# Fitting a nanobody to the strands and helices of YbeY

The nanobody in this design covers a patch of β-strands and neighboring helices on endoribonuclease YbeY, from the Patescibacteria group. The surface mixes phenylalanines and leucines with charged side chains. All structures and binding outcomes here are computed predictions, and none is an experimental measurement.

Target sequence: MNSLWEKLKNRVLGRKYDLSLFFLPEKEMRRLNSTYRKKDYPANVLSFPLSKTAGEILINSFYKRKVKASTYLFIHSLLHLKGLGHGKRMSETETRMLRAIYPERYEAIMKEFFVSE

Starting nanobody: QVQLVESGGGLVQPGGSLRLSCAASGRGFNLAAIVWVRQPPGKGLEWVSGIMAFTGATVYADSVEGRFTIIRDNDKKMVYLQMTSLKTEDTAVYYCAKDSESSFNSVDGLDSEGQGTQVTVSS

Here is the predicted structure of the unmutated complex.
């Protein structure tokens, strides 16, 4: 893991949180999205809390070399594992965190995912 | 606190098959993603395959995809690596390890604590 993602995970979930993360091909992301969310399209990211201190993140491998986009997806997933639902608190928190990393690009990065949904 | 012990290695001819076992003890296996890594002679660790605890999602290095299958049995606390169409390049000591946030389909930050199991592919 790059040091940025480790810092983000530790900030949101704490150092003792057991986080597992794989990049998966589009076909597997579609299959899992159908199985667990009943949606027939490949997910960009899926996250599953296993306990208060353990969770899984799965990111579509399309984003593996798209560092800014995958960093947004990672932040989004960390906040879900922390227990935030979609809404104002989630939106403000992820914006603040992404802006701190990419002060000139954060809006464009977020718009990419907001528009494609 | 999961502890992992590898077994099932051996000598096999090219094109052969072998199944490695990873036996877990202690706490936390049901919450842990498990990976296989290997160390070829005179080289560093290579990431091979991984399997998630809850979803059962699997992932493979390009060099083994289509030939290796990772299998998880939570009731028996076992993970297996079924290897087929083995090549001399697959010769290595194989280790299983608990995945961590630093491994992301790579060996960065992984600690393999066991003795490993030797796989030798030779004619």
């Amino acid at each position: 893991m790059n040091s940025l993602w480790e810092k983000l995970k530790n900030r949101v979930l704490g150092r003792k949180y057991d986080l597992s993360l794989f990049f998966l091909p589009e076909k597997e992301m579609r299959r899992l999205n159908s199985t667990y969310r009943k949606k027939d399209y490949p997910a960009n990211v899926l996250s599953f809390p296993l306990s208060k201190t353990a969770g899984e993140i799965l990111i579509n491998s399309f984003y593996k070399r798209k560092v800014k986009a995958s960093t947004y997806l990672f932040i989004h997933s960390l906040l879900h594992l922390k227990g935030l639902g979609h809404g104002k608190r989630m939106s403000e928190t992820e914006t603040r965190m992404l802006r701190a990393i990419y002060p000139e690009r954060y809006e464009a990065i977020m718009k990419e995912f907001f528009v494609s949904e | 606190q999961v502890q992992l012990v590898e077994s099932g290695g051996g000598l096999v001819q090219p094109g052969g098959s072998l199944r490695l076992s990873c036996a877990a003890s202690g706490r936390g296996f049901n919450l842990a993603a498990i990976v296989w890594v290997r160390q070829p002679p005179g080289k560093g660790l290579e990431w091979v395959s991984g399997i998630m605890a809850f979803t059962g999602a699997t992932v493979y290095a390009d060099s083994v995809e289509g030939r290796f299958t990772i299998i998880r049995d939570n009731d028996k606390k076992m993970v297996y690596l079924q290897m087929t169409s083995l090549k001399t390049e697959d010769t290595a000591v194989y280790y299983c390890a608990k995945d961590s946030e630093s491994s992301f389909n790579s060996v960065d930050g992984l600690d393999s604590e066991g003795q490993g199991t030797q796989v030798t592919v030779s004619s």

Numbering is sequential along each chain and follows no antibody scheme. Each candidate makes one or two replacements in the working design, the best-ranked binder so far, and is compared with it.

## The CDR2 region and the target's strands

If Ala53→Lys and Val59→Glu are introduced, binding is predicted to weaken sharply. The binder's Ala53 makes a backbone hydrogen bond to target Glu56, and Val59 rests on target Phe22. The candidate has no reliable modelled placement. A charge beside that ring may be costly, but either replacement could be responsible.

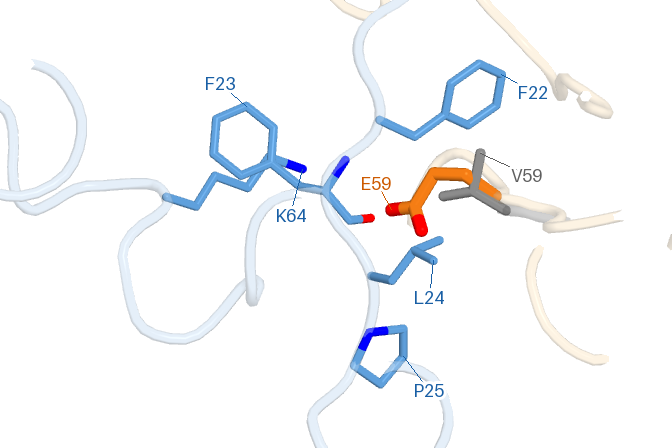
Val59→Glu near target Phe22, Leu24 and Lys64, with the old side chain gray, the new one orange and target residues blue. Here and below, any dashes link polar atoms that lie close in one sampled model; only those that persist from model to model count as bonds in the text.

Phe54→Leu is flagged as probably much looser than the working design. The binder's Phe54 nestles against target Tyr36, Phe48 and Leu50, while its backbone bonds to target Glu56. With leucine, no convincing complex emerges. Both side chains are hydrophobic, so the site seems to need the ring's size or flat shape too.

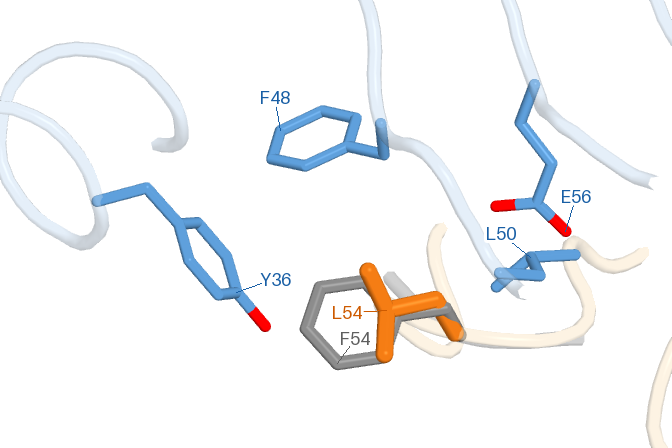
Phe54→Leu among target Tyr36, Phe48, Leu50 and Glu56.

In our computational screen, Val59→Ile with Ser100→Asn is predicted to weaken binding greatly. Valine contacts target Phe22, whereas serine only grazes target Leu19. These are modest chemical changes, and without a dependable structure for the candidate, the contacts cannot explain so large a loss.

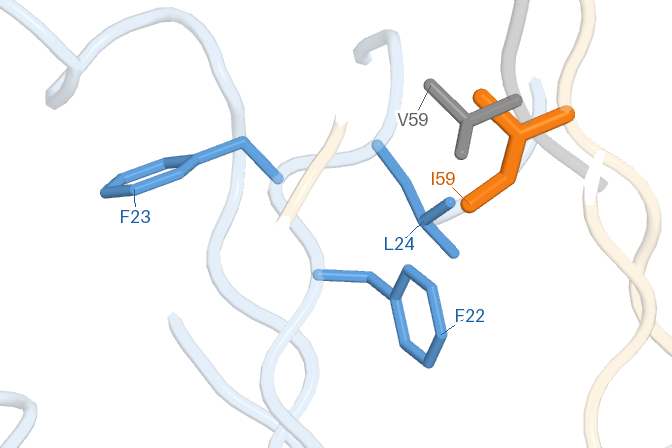
Val59→Ile beside target Phe22, Phe23 and Leu24.

If the binder takes Met52→His and Ser103→Trp, its expected affinity falls steeply. Methionine stretches across target Ser20, Leu21, Phe22, Glu56 and Leu58, while the serine has no consistent partner. The new binding geometry is uncertain. A rigid, polar histidine may follow the strands poorly, though the bulky tryptophan could also interfere.

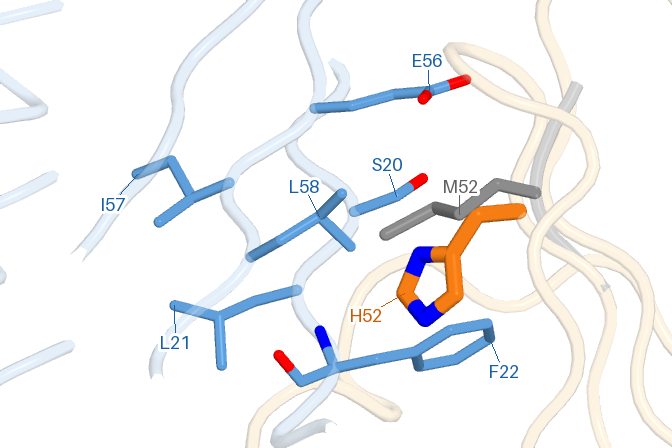
Met52→His, overlaid on the earlier design's pose, with target Ser20, Phe22, Glu56 and Leu58.

Phe54→Tyr with Asn105→Gly is flagged as probably looser in the prediction. Tyrosine adds a hydroxyl to the ring that meets target Tyr36, Phe48 and Leu50. Glycine removes the side chain that hydrogen-bonds to the backbone of target Phe23. Either could hurt, and the candidate's own contacts are unresolved.

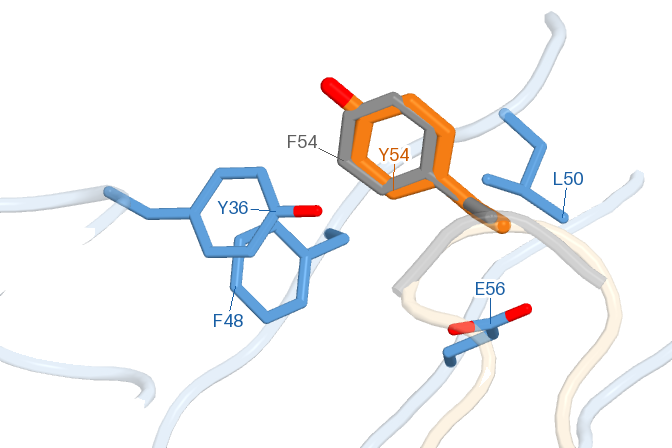
Phe54→Tyr among target Tyr36, Phe48 and Leu50.

For Met52→Trp with Thr55→Trp, the screen predicts far weaker binding. The binder's Thr55 touches target Tyr36, Phe48 and Leu58, and holds target Glu56 through both backbone and hydroxyl. The candidate finds no clear seat on the target. Tryptophan lacks that hydroxyl, and two large rings may crowd the space that methionine and threonine fill.

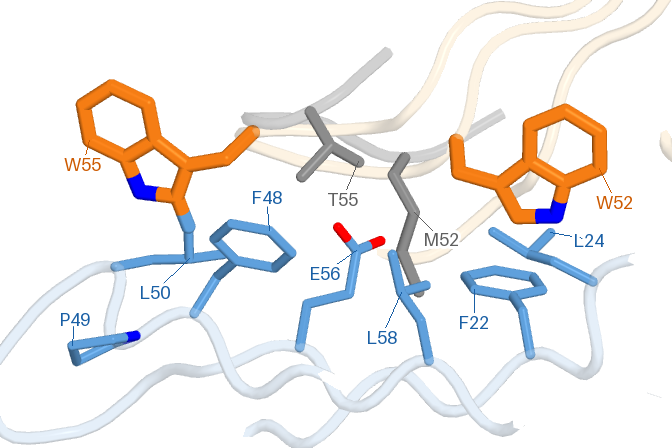
Met52→Trp and Thr55→Trp near target Phe22, Phe48, Glu56 and Leu58.

If Ala53→His and Val59→Lys go in together, modelled binding becomes much weaker. The original residues meet target Glu56 and Phe22, respectively, and their replacements cannot be placed reliably. Both charges have now fared badly at binder position 59, but each came with a larger residue at 53, so the cause stays open.

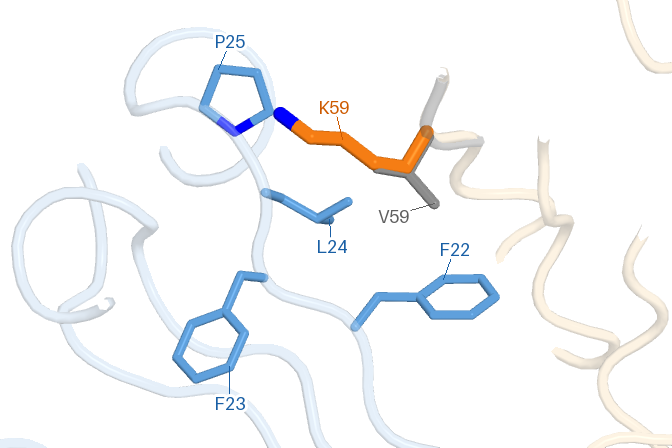
Val59→Lys, overlaid on the earlier design's pose, beside target Phe22 and Leu24.

Met52→Leu alone is flagged as probably far looser, with no trustworthy computed complex. Leucine preserves hydrophobicity but is shorter and branched. This suggests that methionine's slender, flexible chain is what lets it lie along target Ser20, Leu21 and Phe22 while also reaching Glu56 and Leu58.

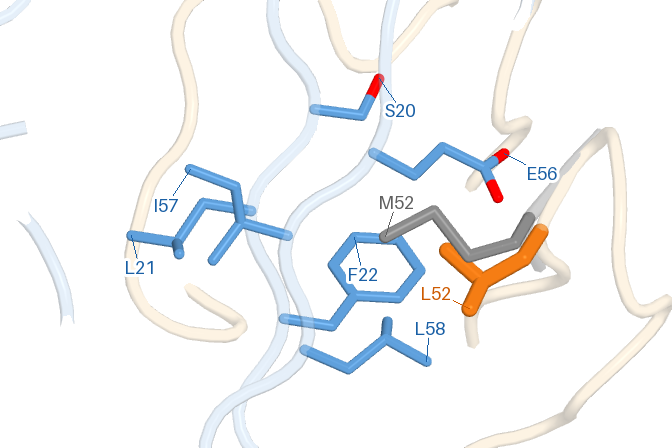
Met52→Leu with target Ser20, Leu21, Phe22, Glu56 and Leu58.

In the screen, Val35→Tyr with Val59→Trp is predicted to weaken binding severely. Both valines lean on target Phe22. Large aromatics may leave too little room for that ring, although the new arrangement is too uncertain to show it. The starting nanobody remains the working design.

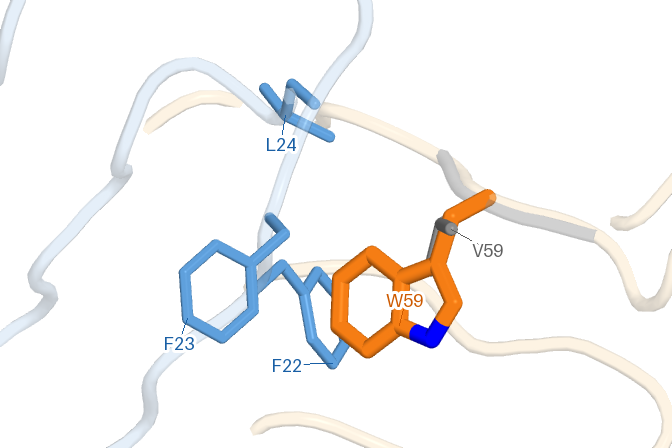
Val59→Trp, overlaid on the earlier design's pose, near target Phe22, Phe23 and Leu24.

## CDR3 and the N-terminal helix

If Glu101→His is introduced, binding is predicted to improve greatly. The glutamate touches target Lys9 and shares a backbone hydrogen bond with target Leu19, but sits close to the negative charge of target Glu6. Histidine hydrogen-bonds to that same Glu6 and rests against Lys9 and Leu19. Trading repulsion for attraction likely explains the gain, and His101 joins the working design.

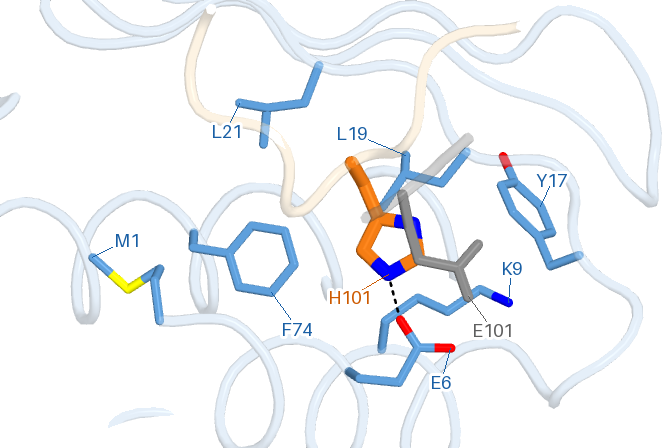
Glu101→His near target Glu6, Lys9 and Leu19.

## The middle of the patch and its rim

Met52→Asp with Ser100→Met is flagged as probably much looser than this new working design. The serine has no regular contact to lose, while aspartate would put a negative charge near target Glu56 and remove methionine's broad nonpolar contact. That is a plausible cause, but the prediction settles on no definite complex.

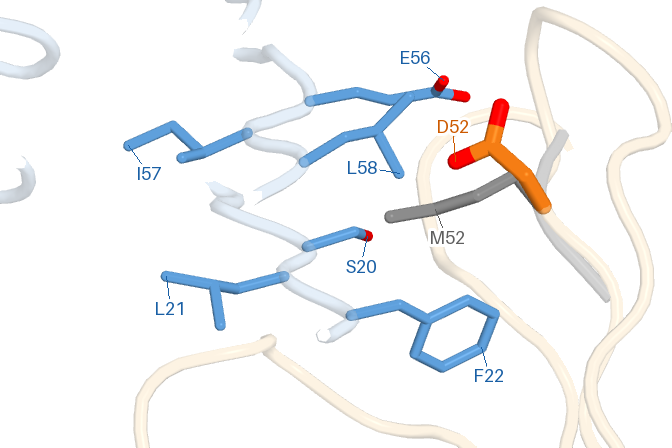
Met52→Asp, overlaid on the earlier design's pose, near target Phe22, Glu56 and Leu58.

For Gly50→Asp with Phe104→Val, the screen predicts a large loss of binding. Aspartate presses on target Phe22, which glycine only brushed. Valine touches target Met1, Leu21 and Phe23, but lacks phenylalanine's contact with target Trp5 and its backbone bond to target Lys64. The binder's Val35 also loses target Phe22, and its Met52 loses target Ser20 and Leu21, suggesting a disturbed center.

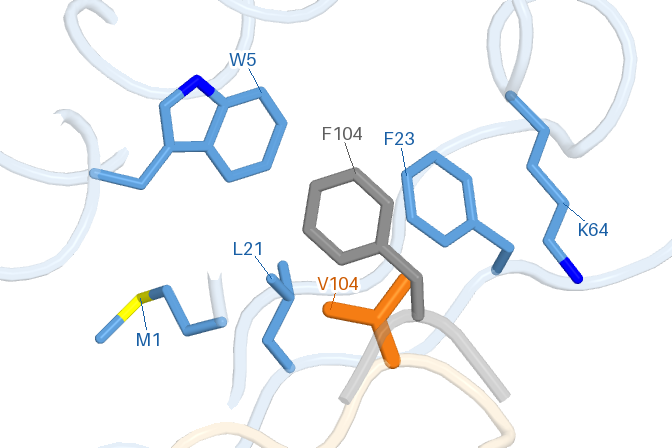
Phe104→Val among target Met1, Trp5, Leu21, Phe23 and Lys64.

If the binder carries Met52→Asn and Thr55→Met, predicted binding drops sharply. Asparagine keeps target Phe22 and hydrogen-bonds to Glu56, but no longer reaches the target's Ser20, Leu21 or Leu58. The new methionine touches only target Tyr36, giving up threonine's bonds to Glu56. The added hydrogen bond apparently cannot repay these losses.

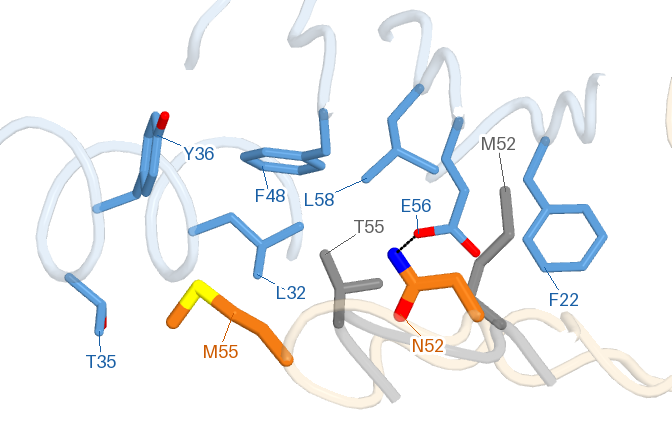
Met52→Asn and Thr55→Met near target Phe22, Tyr36, Glu56 and Leu58.

Leu31→Ile with Gly56→Lys is flagged as probably tighter in the prediction. Isoleucine, in CDR1, keeps leucine's contacts with target Leu50 and Ala54 and adds target Asp18. Neither glycine nor lysine engages the target steadily. Elsewhere, binder Ala33 gains target Phe22, binder Val59 takes over target Leu24 from binder Ala57, and binder Thr55 loses target Tyr36. Isoleucine's branching may fit better, but its effect is not isolated. Both replacements are carried forward.

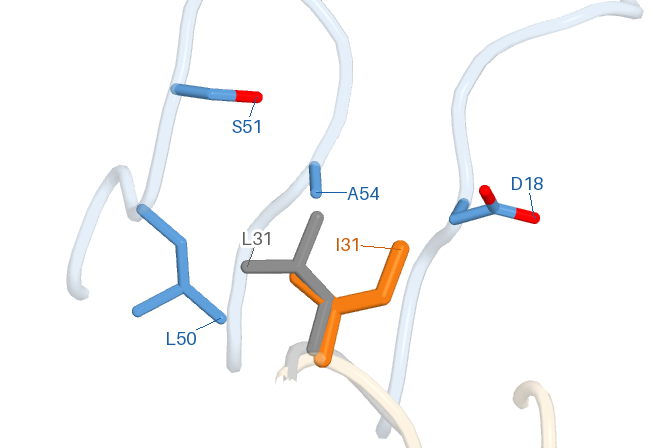
Leu31→Ile beside target Asp18, Leu50 and Ala54.

In the screen, Val59→Leu is predicted to weaken binding. Valine spans target Phe22 and Leu24, whereas leucine keeps only Leu24. The binder's Ala33, Val35 and Asp99 also lose target Phe22, though new contacts form with target Tyr36 and Leu21. The longer side chain may nudge the binder away from that central ring.

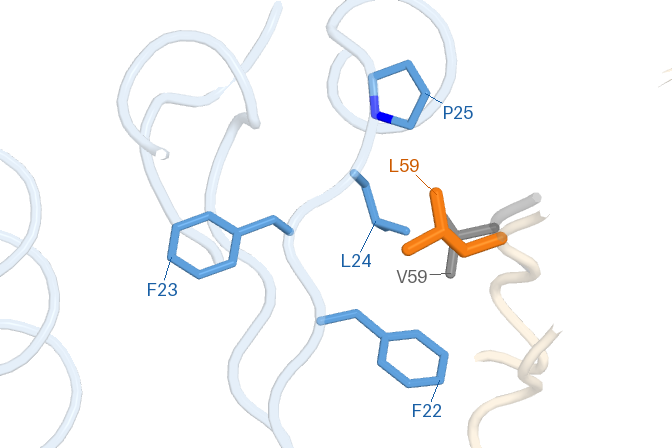
Val59→Leu beside target Phe22 and Leu24.

## CDR3 and the target's N-terminus

If Ile51→Gln and Phe104→Glu are introduced, binding is expected to weaken. Binder position 51 only skims target Phe22, before and after. In the working design, Phe104 lies against target Met1, Trp5 and Phe23 and bonds through its backbone to target Lys64. Glutamate retains only Phe23. A charge may suit this nonpolar patch poorly, though the glutamine could contribute.

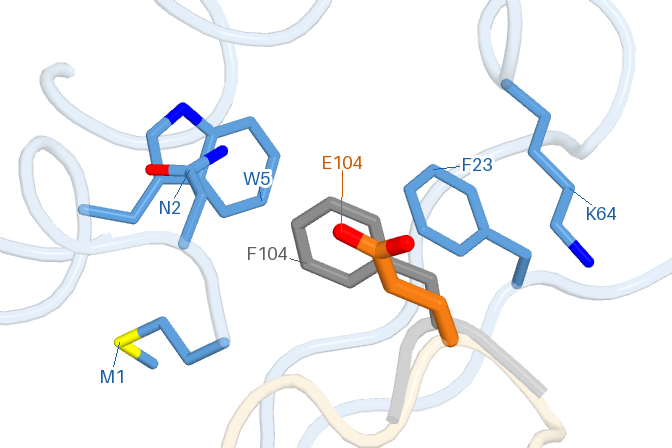
Phe104→Glu near target Met1, Trp5, Phe23 and Lys64.

Phe104→Tyr with Asn105→Gln is flagged as probably indistinguishable from the working design in predicted binding. Tyrosine keeps the ring contacts, adds target Asn2 and hydrogen-bonds to the backbone of target Met1, while the bond to target Lys64 disappears. Glutamine preserves asparagine's bond to the backbone of target Phe23 but no longer nestles against that residue. Gains and losses seem to cancel, and neither replacement is kept.

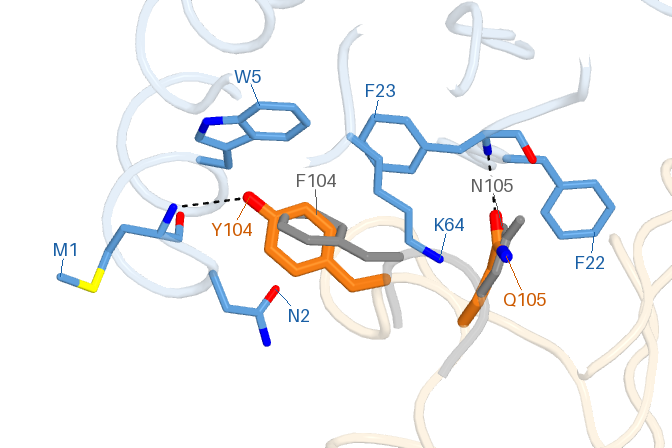
Phe104→Tyr and Asn105→Gln with target Met1, Asn2, Trp5 and Phe23.

In our computational screen, His101→Leu with Phe104→Ala is predicted to strengthen binding. Histidine by now contacts only target Leu19, whereas leucine settles among target Trp5, Glu6, Lys9, Leu19, Leu21 and Phe74. Alanine keeps only target Met1 from phenylalanine's partners. Elsewhere, binder Thr55 regains target Tyr36 and binder Ala33 loses target Phe22. Filling a largely nonpolar pocket plausibly outweighs the lost ring, and the small alanine may help leucine get there. Both replacements enter the working design.

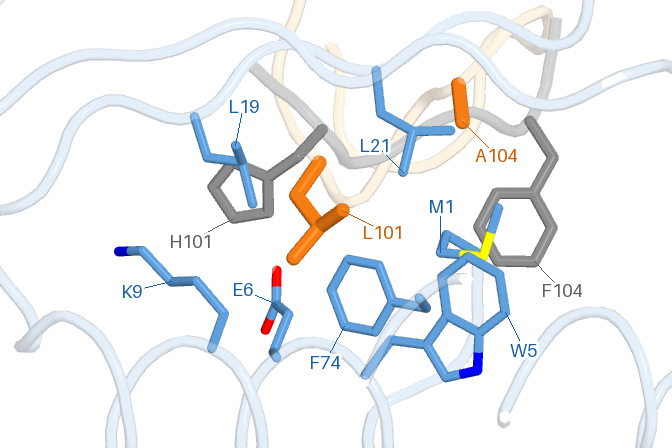
His101→Leu and Phe104→Ala with target Met1, Trp5, Leu19, Leu21 and Phe74.

## The whole interface

The best design overall differs from the start by Leu31→Ile, Gly56→Lys, Glu101→Leu and Phe104→Ala. It is predicted to bind far better than the starting nanobody, and its interface is modelled with confidence.

Final nanobody: QVQLVESGGGLVQPGGSLRLSCAASGRGFNIAAIVWVRQPPGKGLEWVSGIMAFTKATVYADSVEGRFTIIRDNDKKMVYLQMTSLKTEDTAVYYCAKDSLSSANSVDGLDSEGQGTQVTVSS

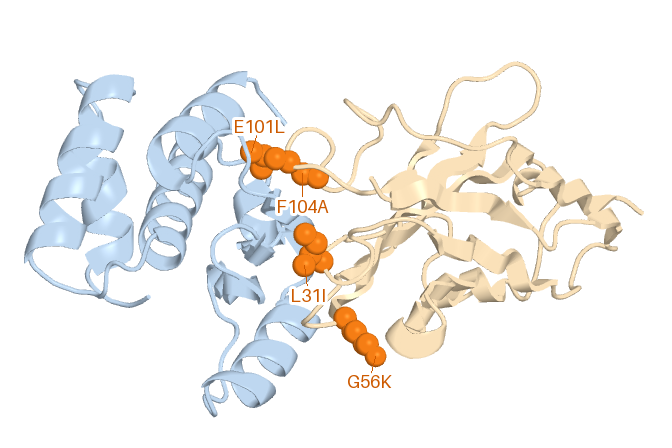
The final complex, with the target pale blue, the binder pale orange and side chains that differ from the start as orange spheres.

Over the target's strands, the predictions favor a close match of shape. The binder does best with flexible Met52 across the strands, aromatic Phe54 against target Tyr36, Phe48 and Leu50, and compact Val59 on target Phe22 and Leu24. Even leucine is a setback at each of these positions. Around them, binder residues 53 to 55 hydrogen-bond to target Glu56, helped by the Thr55 hydroxyl, and binder Val35 flanks target Phe22. The binder's Asn105 bonds to the backbone of target Phe23, and its Lys98, never varied, forms a salt bridge with target Asp18.

Toward the N-terminal helix, the predictions favor an uncharged residue at binder position 101, with leucine doing best when paired with alanine at 104. In that pairing, no ring is needed at 104. At the rim, they favor the binder's Ile31 together with Lys56. They argue against an acidic side chain beside target Glu6 and, less certainly because those replacements came in pairs, against extra charge or bulk around target Phe22 and Glu56.